Client: The target is D,D-heptose 1,7-bisphosphate phosphatase from Bacillota.

Its sequence is: MNKAVFLDRDGVINEVKSNRVKFVNRKEDLYFLEGVAEAIKKLNEAGFHIFVVTNQGGVGLGYMTEETLEDIHQHMARELAKEGANITEIMACTHSPHENCYCRKPGSQMLLDLIDDYDVDIMKSYLVGDREPDIEAGNAVGIKSLMVVNTHPEAYKCFKNLSEAVEWILEDEKA

The starting minibinder is: LSEPVRRFVRILERMGQRPHELSDEELEEIYRRKRERKAKLKKLASEAKNEEEYVEIYLRFLERVSEEVLR

Here is the predicted structure of the unmutated complex.
Amino acid sequence: MNKAVFLDRDGVINEVKSNRVKFVNRKEDLYFLEGVAEAIKKLNEAGFHIFVVTNQGGVGLGYMTEETLEDIHQHMARELAKEGANITEIMACTHSPHENCYCRKPGSQMLLDLIDDYDVDIMKSYLVGDREPDIEAGNAVGIKSLMVVNTHPEAYKCFKNLSEAVEWILEDEKA
Amino acid sequence: LSEPVRRFVRILERMGQRPHELSDEELEEIYRRKRERKAKLKKLASEAKNEEEYVEIYLRFLERVSEEVLR
């Protein structure tokens, strides 16, 4: 069985609602948060598979196409790879937030499908998100769900950013 | 190989396995067994009344060691 870290995209990997980018609607809008590539690289070196699990309701709302979203995600993965940071797979829910589906977080379908596809060991794996739906989706599956930027009473632990969460993960897995 | 099987092969590669040491027929058979398993899961999950029950059905399906104990 494989150990993994499941990352939210927006607010964990890249900027959103900042001075230079409100939402990522094209690859030129993608600005990495500080320390993300190094954090992912450290997880890779520790033997973790890295998955990105993201709500992208802008596709279902008509703000971008699935092809544009794929271009954004290929660009993201390539830029991280230049820094030695490798993403195993990116999974997105493209349904409108107004639709009824199991994939949009706090629904857990994306997590469950990746766990099944990659034979992931839930007990050796972690989730990192910056919003309540991330924590709810991870908790429903039984993954140690960590929050960055914000705090949440249902989060397993809270950190300032991904770098700090990763340092904690690397110590926790030794226990 | 069909696209679903090619995606399955890519997953095996990403996990560090050596799918290219298997014949196309062997890969298709392994994929077919996984697809049949997934179809059984989809049928069970379609009976879920809510998100919580959906997740419970899925997690039981993923559980390998305690399957008989947890019924």
């Amino acid at each position: 069985m494989n150990k993994a870290v499941f990352l939210d995209r927006d607010g964990v990997i890249n900027e959103v609602k900042s001075n230079r980018v409100k939402f990522v609607n094209r690859k030129e809008d993608l600005y990495f948060l500080e320390g993300v590539a190094e954090a992912i690289k450290k997880l890779n070196e520790a033997g973790f598979h890295i998955f990105v699990v993201t709500n992208q309701g802008g596709v279902g709302l008509g703000y971008m196409t699935e092809e544009t979203l794929e271009d954004i995600h290929q660009h993201m993965a390539r830029e991280l790879a230049k820094e030695g940071a490798n993403i195993t797979e990116i999974m997105a829910c493209t349904h409108s937030p107004h639709e009824n589906c199991y994939c949009r977080k706090p629904g857990s379908q994306m997590l469950l499908d990746l766990i099944d596809d990659y034979d992931v060991d839930i007990m050796k794996s972690y989730l990192v998100g910056d919003r309540e739906p991330d924590i709810e989706a991870g908790n429903a599956v039984g993954i140690k769900s960590l929050m960055v930027v914000n705090t949440h009473p249902e989060a397993y632990k809270c950190f300032k950013n991904l770098s700090e969460a990763v340092e904690w993960i690397l110590e926790d897995e030794k226990a | 190989l069909s696209e679903p099987v090619r995606r399955f092969v890519r997953i095996l590669e990403r996990m560090g396995q050596r799918p290219h040491e298997l014949s196309d027929e062997e890969l298709e058979e392994i994929y077919r067994r996984k697809r049949e398993r997934k179809a059984k899961l989809k049928k069970l999950a379609s009976e879920a009344k809510n998100e919580e029950e959906y997740v419970e059905i899925y997690l039981r399906f993923l559980e390998r060691v305690s399957e008989e104990v947890l019924r």

Consultant: Every structure here, and every gain, loss or lack of change, is a computational estimate rather than a measurement.

Client: What does I11K do in the binder's first helix?

Consultant: I11 rests against the target's D117 and Y118. The substitution gives a predicted loss. Lysine keeps the Y118 contact and forms salt bridges with target E89 and D117, but binder R7 loses its bridges to those same acids. The new charge probably just competes with an existing one.

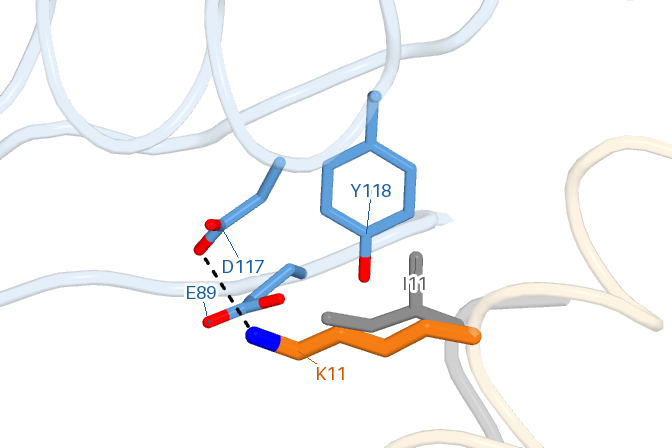
I11K beside target E89, D117 and Y118, with the old side chain gray, the new one orange and target residues blue. Throughout, dashed lines are the polar contacts of just the one model drawn; the text follows the consensus of the predictions, so the two can differ.

Client: What about A48I, in the loop before the binder's third helix?

Consultant: A48 only grazes target Y102. The predicted loss is large, and the mutant has no reliable placement on the target. A branched side chain may need more room than this loop has.

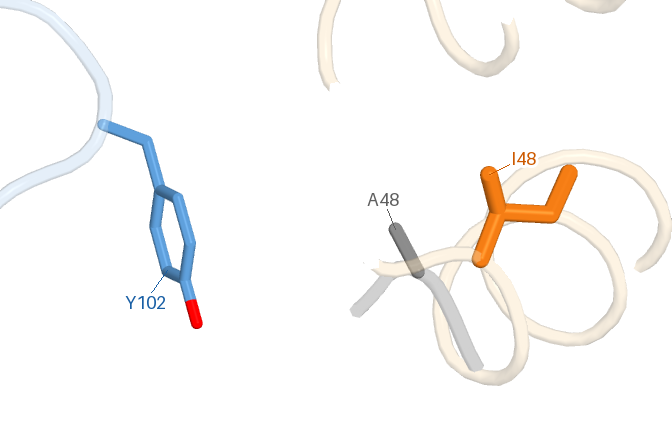
A48I next to target Y102.

Client: And L62Y, in the third helix?

Consultant: L62 lies against target I115 and D116. Tyrosine brings a large predicted loss. No dependable complex emerges, so I can only infer that its longer, rigid ring fits poorly where leucine sits.

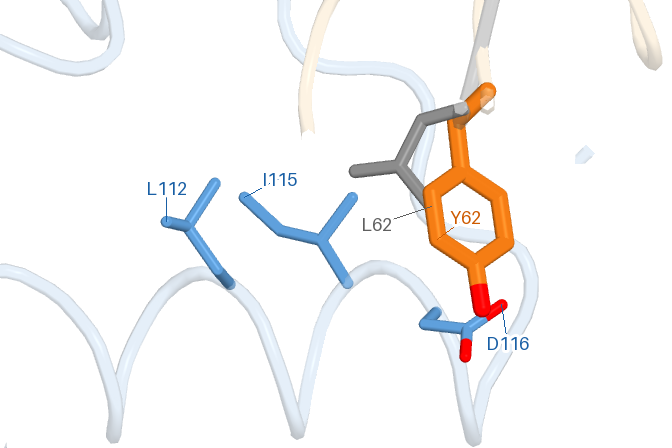
L62Y laid onto the starting design's pose, with target L112, I115 and D116.

Client: How does L59W fare, a turn earlier?

Consultant: L59 touches the hydrophobic target residues L112 and V141. This mutant shows a large predicted loss, and its position on the target is uncertain. Tryptophan is hydrophobic too, but probably too bulky for this patch.

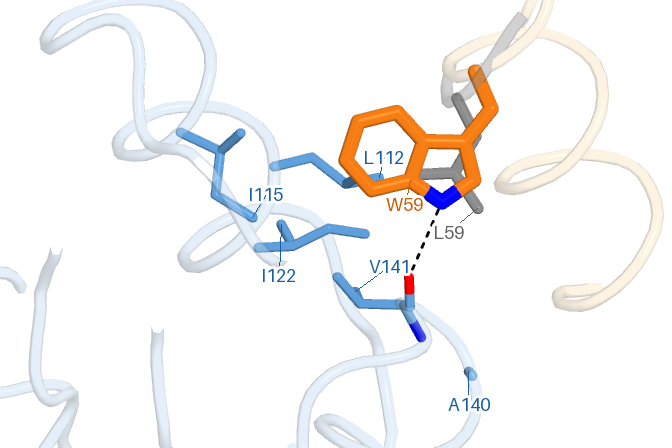
L59W among target L112, I115, I122, A140 and V141.

Client: What happens with V55M, on the same helix face?

Consultant: V55 sits against target L112. A large predicted loss follows, with no convincing arrangement of the two proteins. Compact valine may let the helix approach more closely than the longer methionine does.

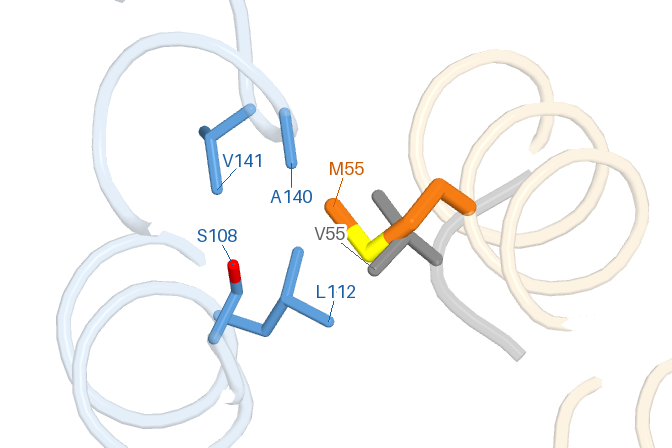
V55M near target S108, L112, A140 and V141.

Client: Suppose E51D and L59Y come together?

Consultant: E51, at the start of the third helix, contacts target Y102, while L59 meets target L112 and V141. Together they produce a large predicted loss and no trustworthy complex. Trouble with a big ring at position 59 would agree with L59W, but the shorter acid at 51 could also contribute.

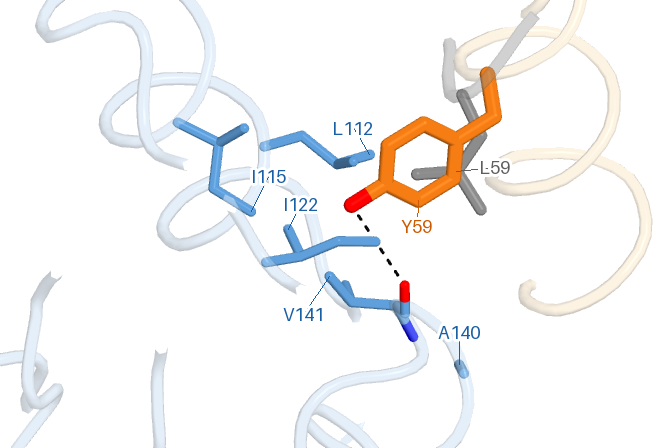
L59Y with target L112, I115, I122, A140 and V141.

Client: What does Y58E do, midway along that helix?

Consultant: Y58 leans on target L112 and D116 and hydrogen-bonds to D113. The result is a large predicted loss, with the binder's placement unresolved. Glutamate would put a negative charge beside these acids and cover L112 poorly, and either could hurt.

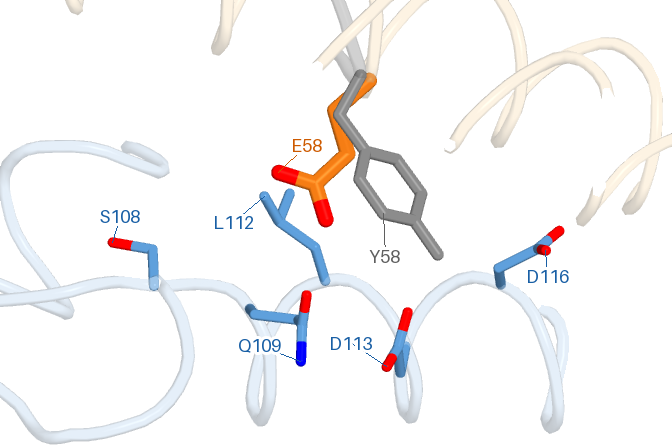
Y58E laid onto the starting design's pose, with target residues including L112, D113 and D116.

Client: And the opposite charge, Y58K?

Consultant: It replaces the same tyrosine against target L112, D113 and D116. Here too the predicted loss is large, and no reliable complex forms. Since neither charge is tolerated, nonpolar contact with L112 may matter more here than pairing with the acids.

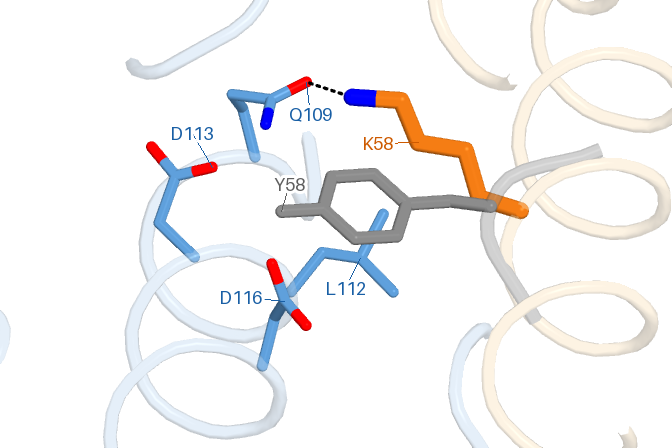
Y58K near target Q109, L112, D113 and D116.

Client: Back in the loop, what about A48M?

Consultant: The alanine makes only glancing contact with target Y102. Methionine causes a large predicted loss and leaves the docking uncertain. It is unbranched, so together with A48I this points to size as the likely problem. The starting design is still the current lead.

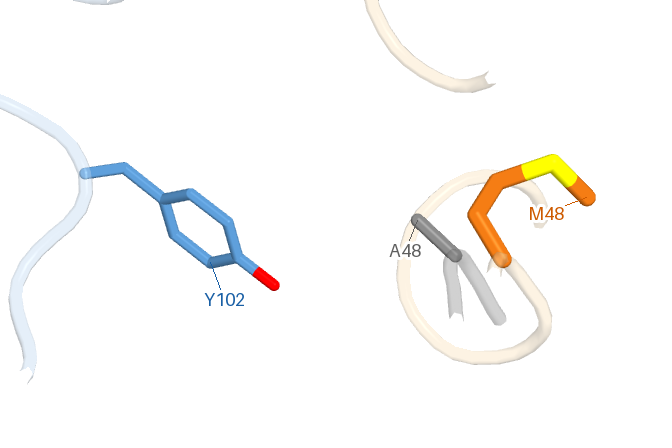
A48M beside target Y102.

Client: How does E51N compare with it?

Consultant: E51 rests on target Y102. This substitution yields a predicted gain and becomes the current lead. Asparagine keeps that contact, touches target G107, and hydrogen-bonds to the backbone of P106 and S108 and to the S108 side chain. Its short, neutral amide can both donate and accept hydrogen bonds, which probably suits this target loop.

Nearby, the backbones of binder A48 and N50 now hydrogen-bond to target Y102, and binder V55 reaches target A140. In exchange, binder R14 loses its salt bridge to target E89, and binder L59 its contact with target V141.

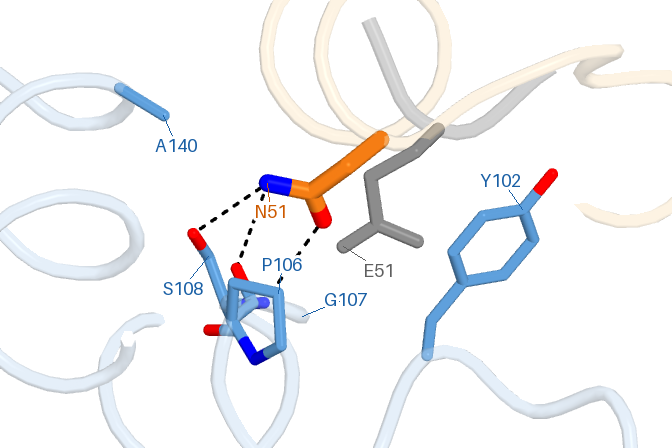
E51N with target Y102, P106, G107, S108 and A140.

Client: With N51 in place, what do V55L and Y58N do?

Consultant: In the current lead, V55 nestles against target L112, A140 and V141, while Y58 contacts L112 and D116 and hydrogen-bonds to D113. The pair gives a large predicted loss. Of those target partners, L55 keeps only A140 and N58 only L112.

Binder K38 and K42 lose salt bridges to target D117 and D113, respectively, and binder A48 loses its bond to target Y102, although binder R14, L59 and L62 pick up contacts. Extra length at 55 or polarity at 58 could disturb the fit around L112, but this mutant cannot separate them.

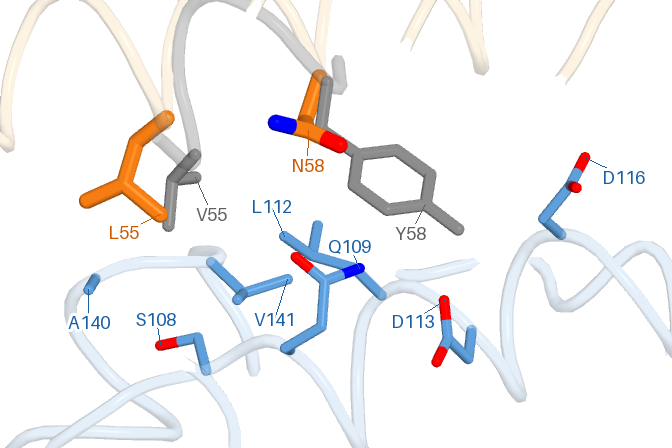
V55L and Y58N with target residues including L112, D113, D116, A140 and V141.

Client: What about R14A with E47K?

Consultant: R14, in the first helix, lies against target T88 and Y118 and hydrogen-bonds to Y118. E47, in the second helix, has no lasting target contact. The mutant earns a predicted gain, so both substitutions join E51N in the current lead.

A14 still touches Y118 and makes a backbone hydrogen bond with target H49, while binder K38 now also presses against target D116. K47 finds no steady partner. The smaller alanine may let the first helix settle closer, and lysine may suit this acidic surface from a distance, but neither substitution can take the credit alone.

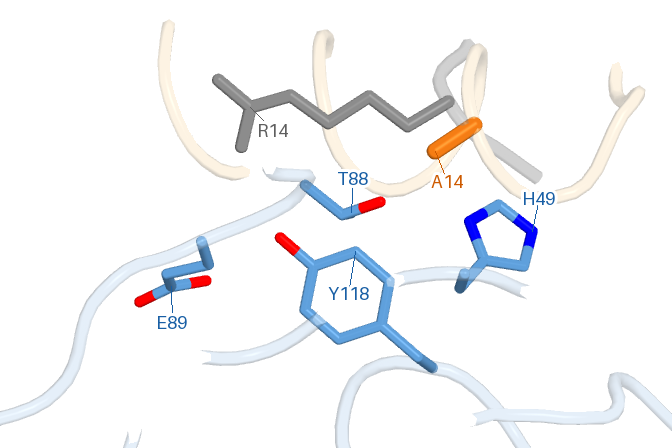
R14A near target H49, T88, E89 and Y118.

Client: What does Y58V do on that background?

Consultant: Y58 here touches target L112 and hydrogen-bonds to D113. The prediction is essentially unchanged, and the current lead keeps its tyrosine. Valine retains the L112 contact without the hydrogen bond. Binder K38 stops pressing on target D116, binder K42 loses its bridge to D113, and binder N51 its bond to target P106.

At least on this background, the ring and hydroxyl seem dispensable. Valine is nonpolar, unlike glutamate, lysine and asparagine, which fits the idea that position 58 mainly covers L112.

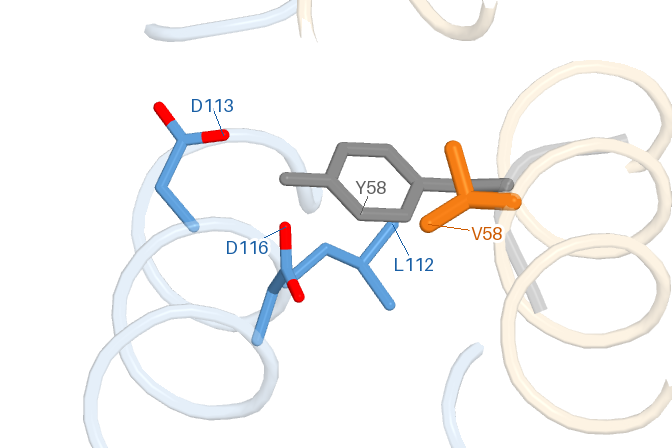
Y58V beside target L112, D113 and D116.

Client: And L1F together with R35M?

Consultant: Neither L1, at the binder's amino terminus, nor R35, in its second helix, consistently touches the target. There is no clear predicted gain or loss, so neither substitution is kept. The new side chains also lack steady contacts. Binder K34 gains a salt bridge to target D117, perhaps offsetting the loss of binder K38's packing against D116 and binder K42's bridge to D113.

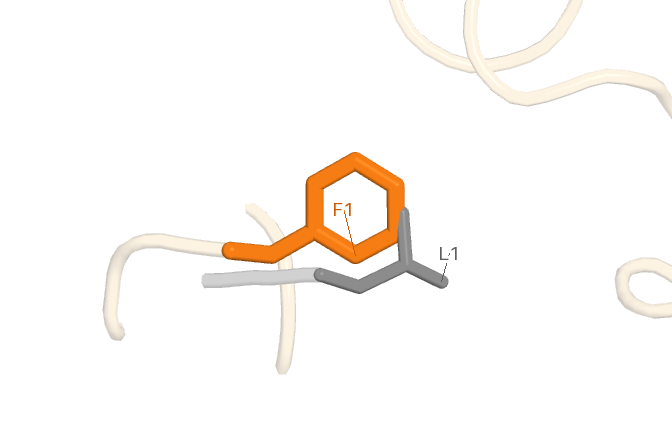
L1F, with no target residue close enough to draw.

Client: How do A48I and Y54H behave together?

Consultant: A48 now rests on target Y102 and bonds to it through the backbone. Y54, in the third helix, contacts target Y102, Q109 and L112 and hydrogen-bonds to Q109. The combination suffers a large predicted loss.

I48 has no stable target contact, and H54 keeps only the Q109 bond. Binder N50 lets go of Y102 and binder K38 of target D116, though binder L59 reaches target I122. A48I alone is already harmful in the starting design, so histidine's share is unclear, despite its reduced packing.

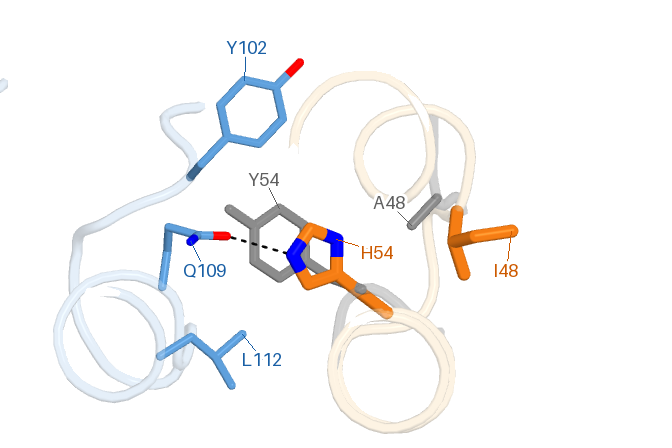
Y54H and A48I with target Y102, Q109 and L112.

Client: What does the charge reversal K43E do?

Consultant: K43 sits in the second helix without a regular target partner. The predicted effect is neutral, and the current lead stands. Glutamate finds no partner either, and binder K38 no longer packs against target D116. This position probably lies too far from the interface for its charge to matter much.

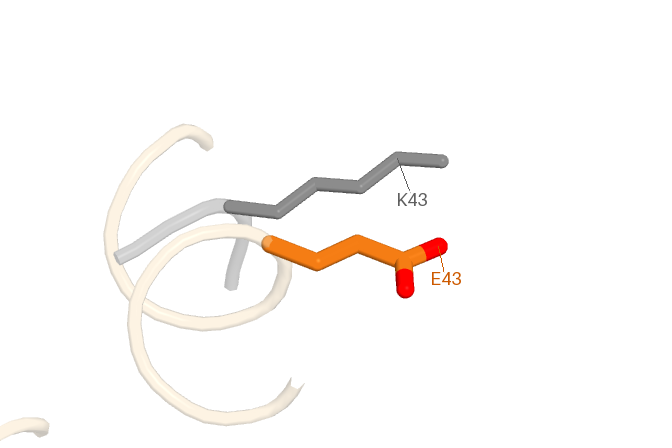
K43E, with no target residue near enough to show.

Client: Which design comes out best overall?

Consultant: The one carrying R14A, E47K and E51N. It shows a large predicted gain over the start, and its interface is modelled with confidence.

Its sequence is: LSEPVRRFVRILEAMGQRPHELSDEELEEIYRRKRERKAKLKKLASKAKNNEEYVEIYLRFLERVSEEVLR

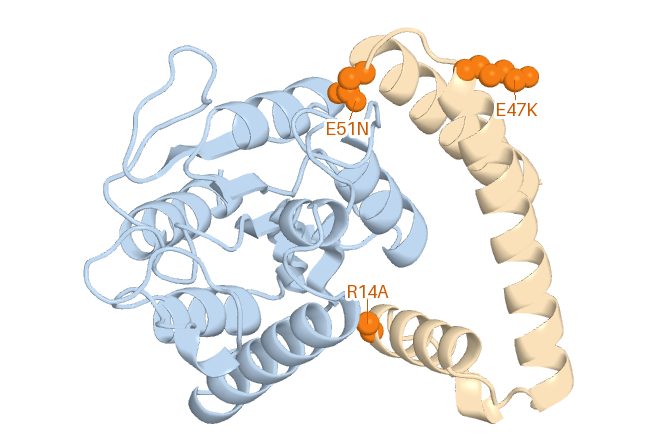
The whole final complex, with the target pale blue, the binder pale orange and the side chains that differ from the start as orange spheres.

Client: So what does this target want from a binder?

Consultant: The predictions favor a closely fitted nonpolar face on the third helix. Binder Y54, V55, Y58 and L59 gather around target L112, with binder L62 against target D116. Position 58 accepts tyrosine or, in the improved design, valine. At the start of that helix, asparagine at 51 bonds to the target's P106 and S108, while a small alanine at 48 appears to let the binder's loop backbone reach target Y102.

Around this core, binder R7, R37, K38 and K42 supply positive charges for the target's acidic E89, D113, D116 and D117. Nonpolar binder I11, A14 and M15 cover target Y118, with A14 favored in combination with binder K47.

The predictions argue against larger side chains at binder positions 48 and 55, aromatic rings at 59 and 62, either charge at 58, and a lysine at 11 that appears to compete with R7.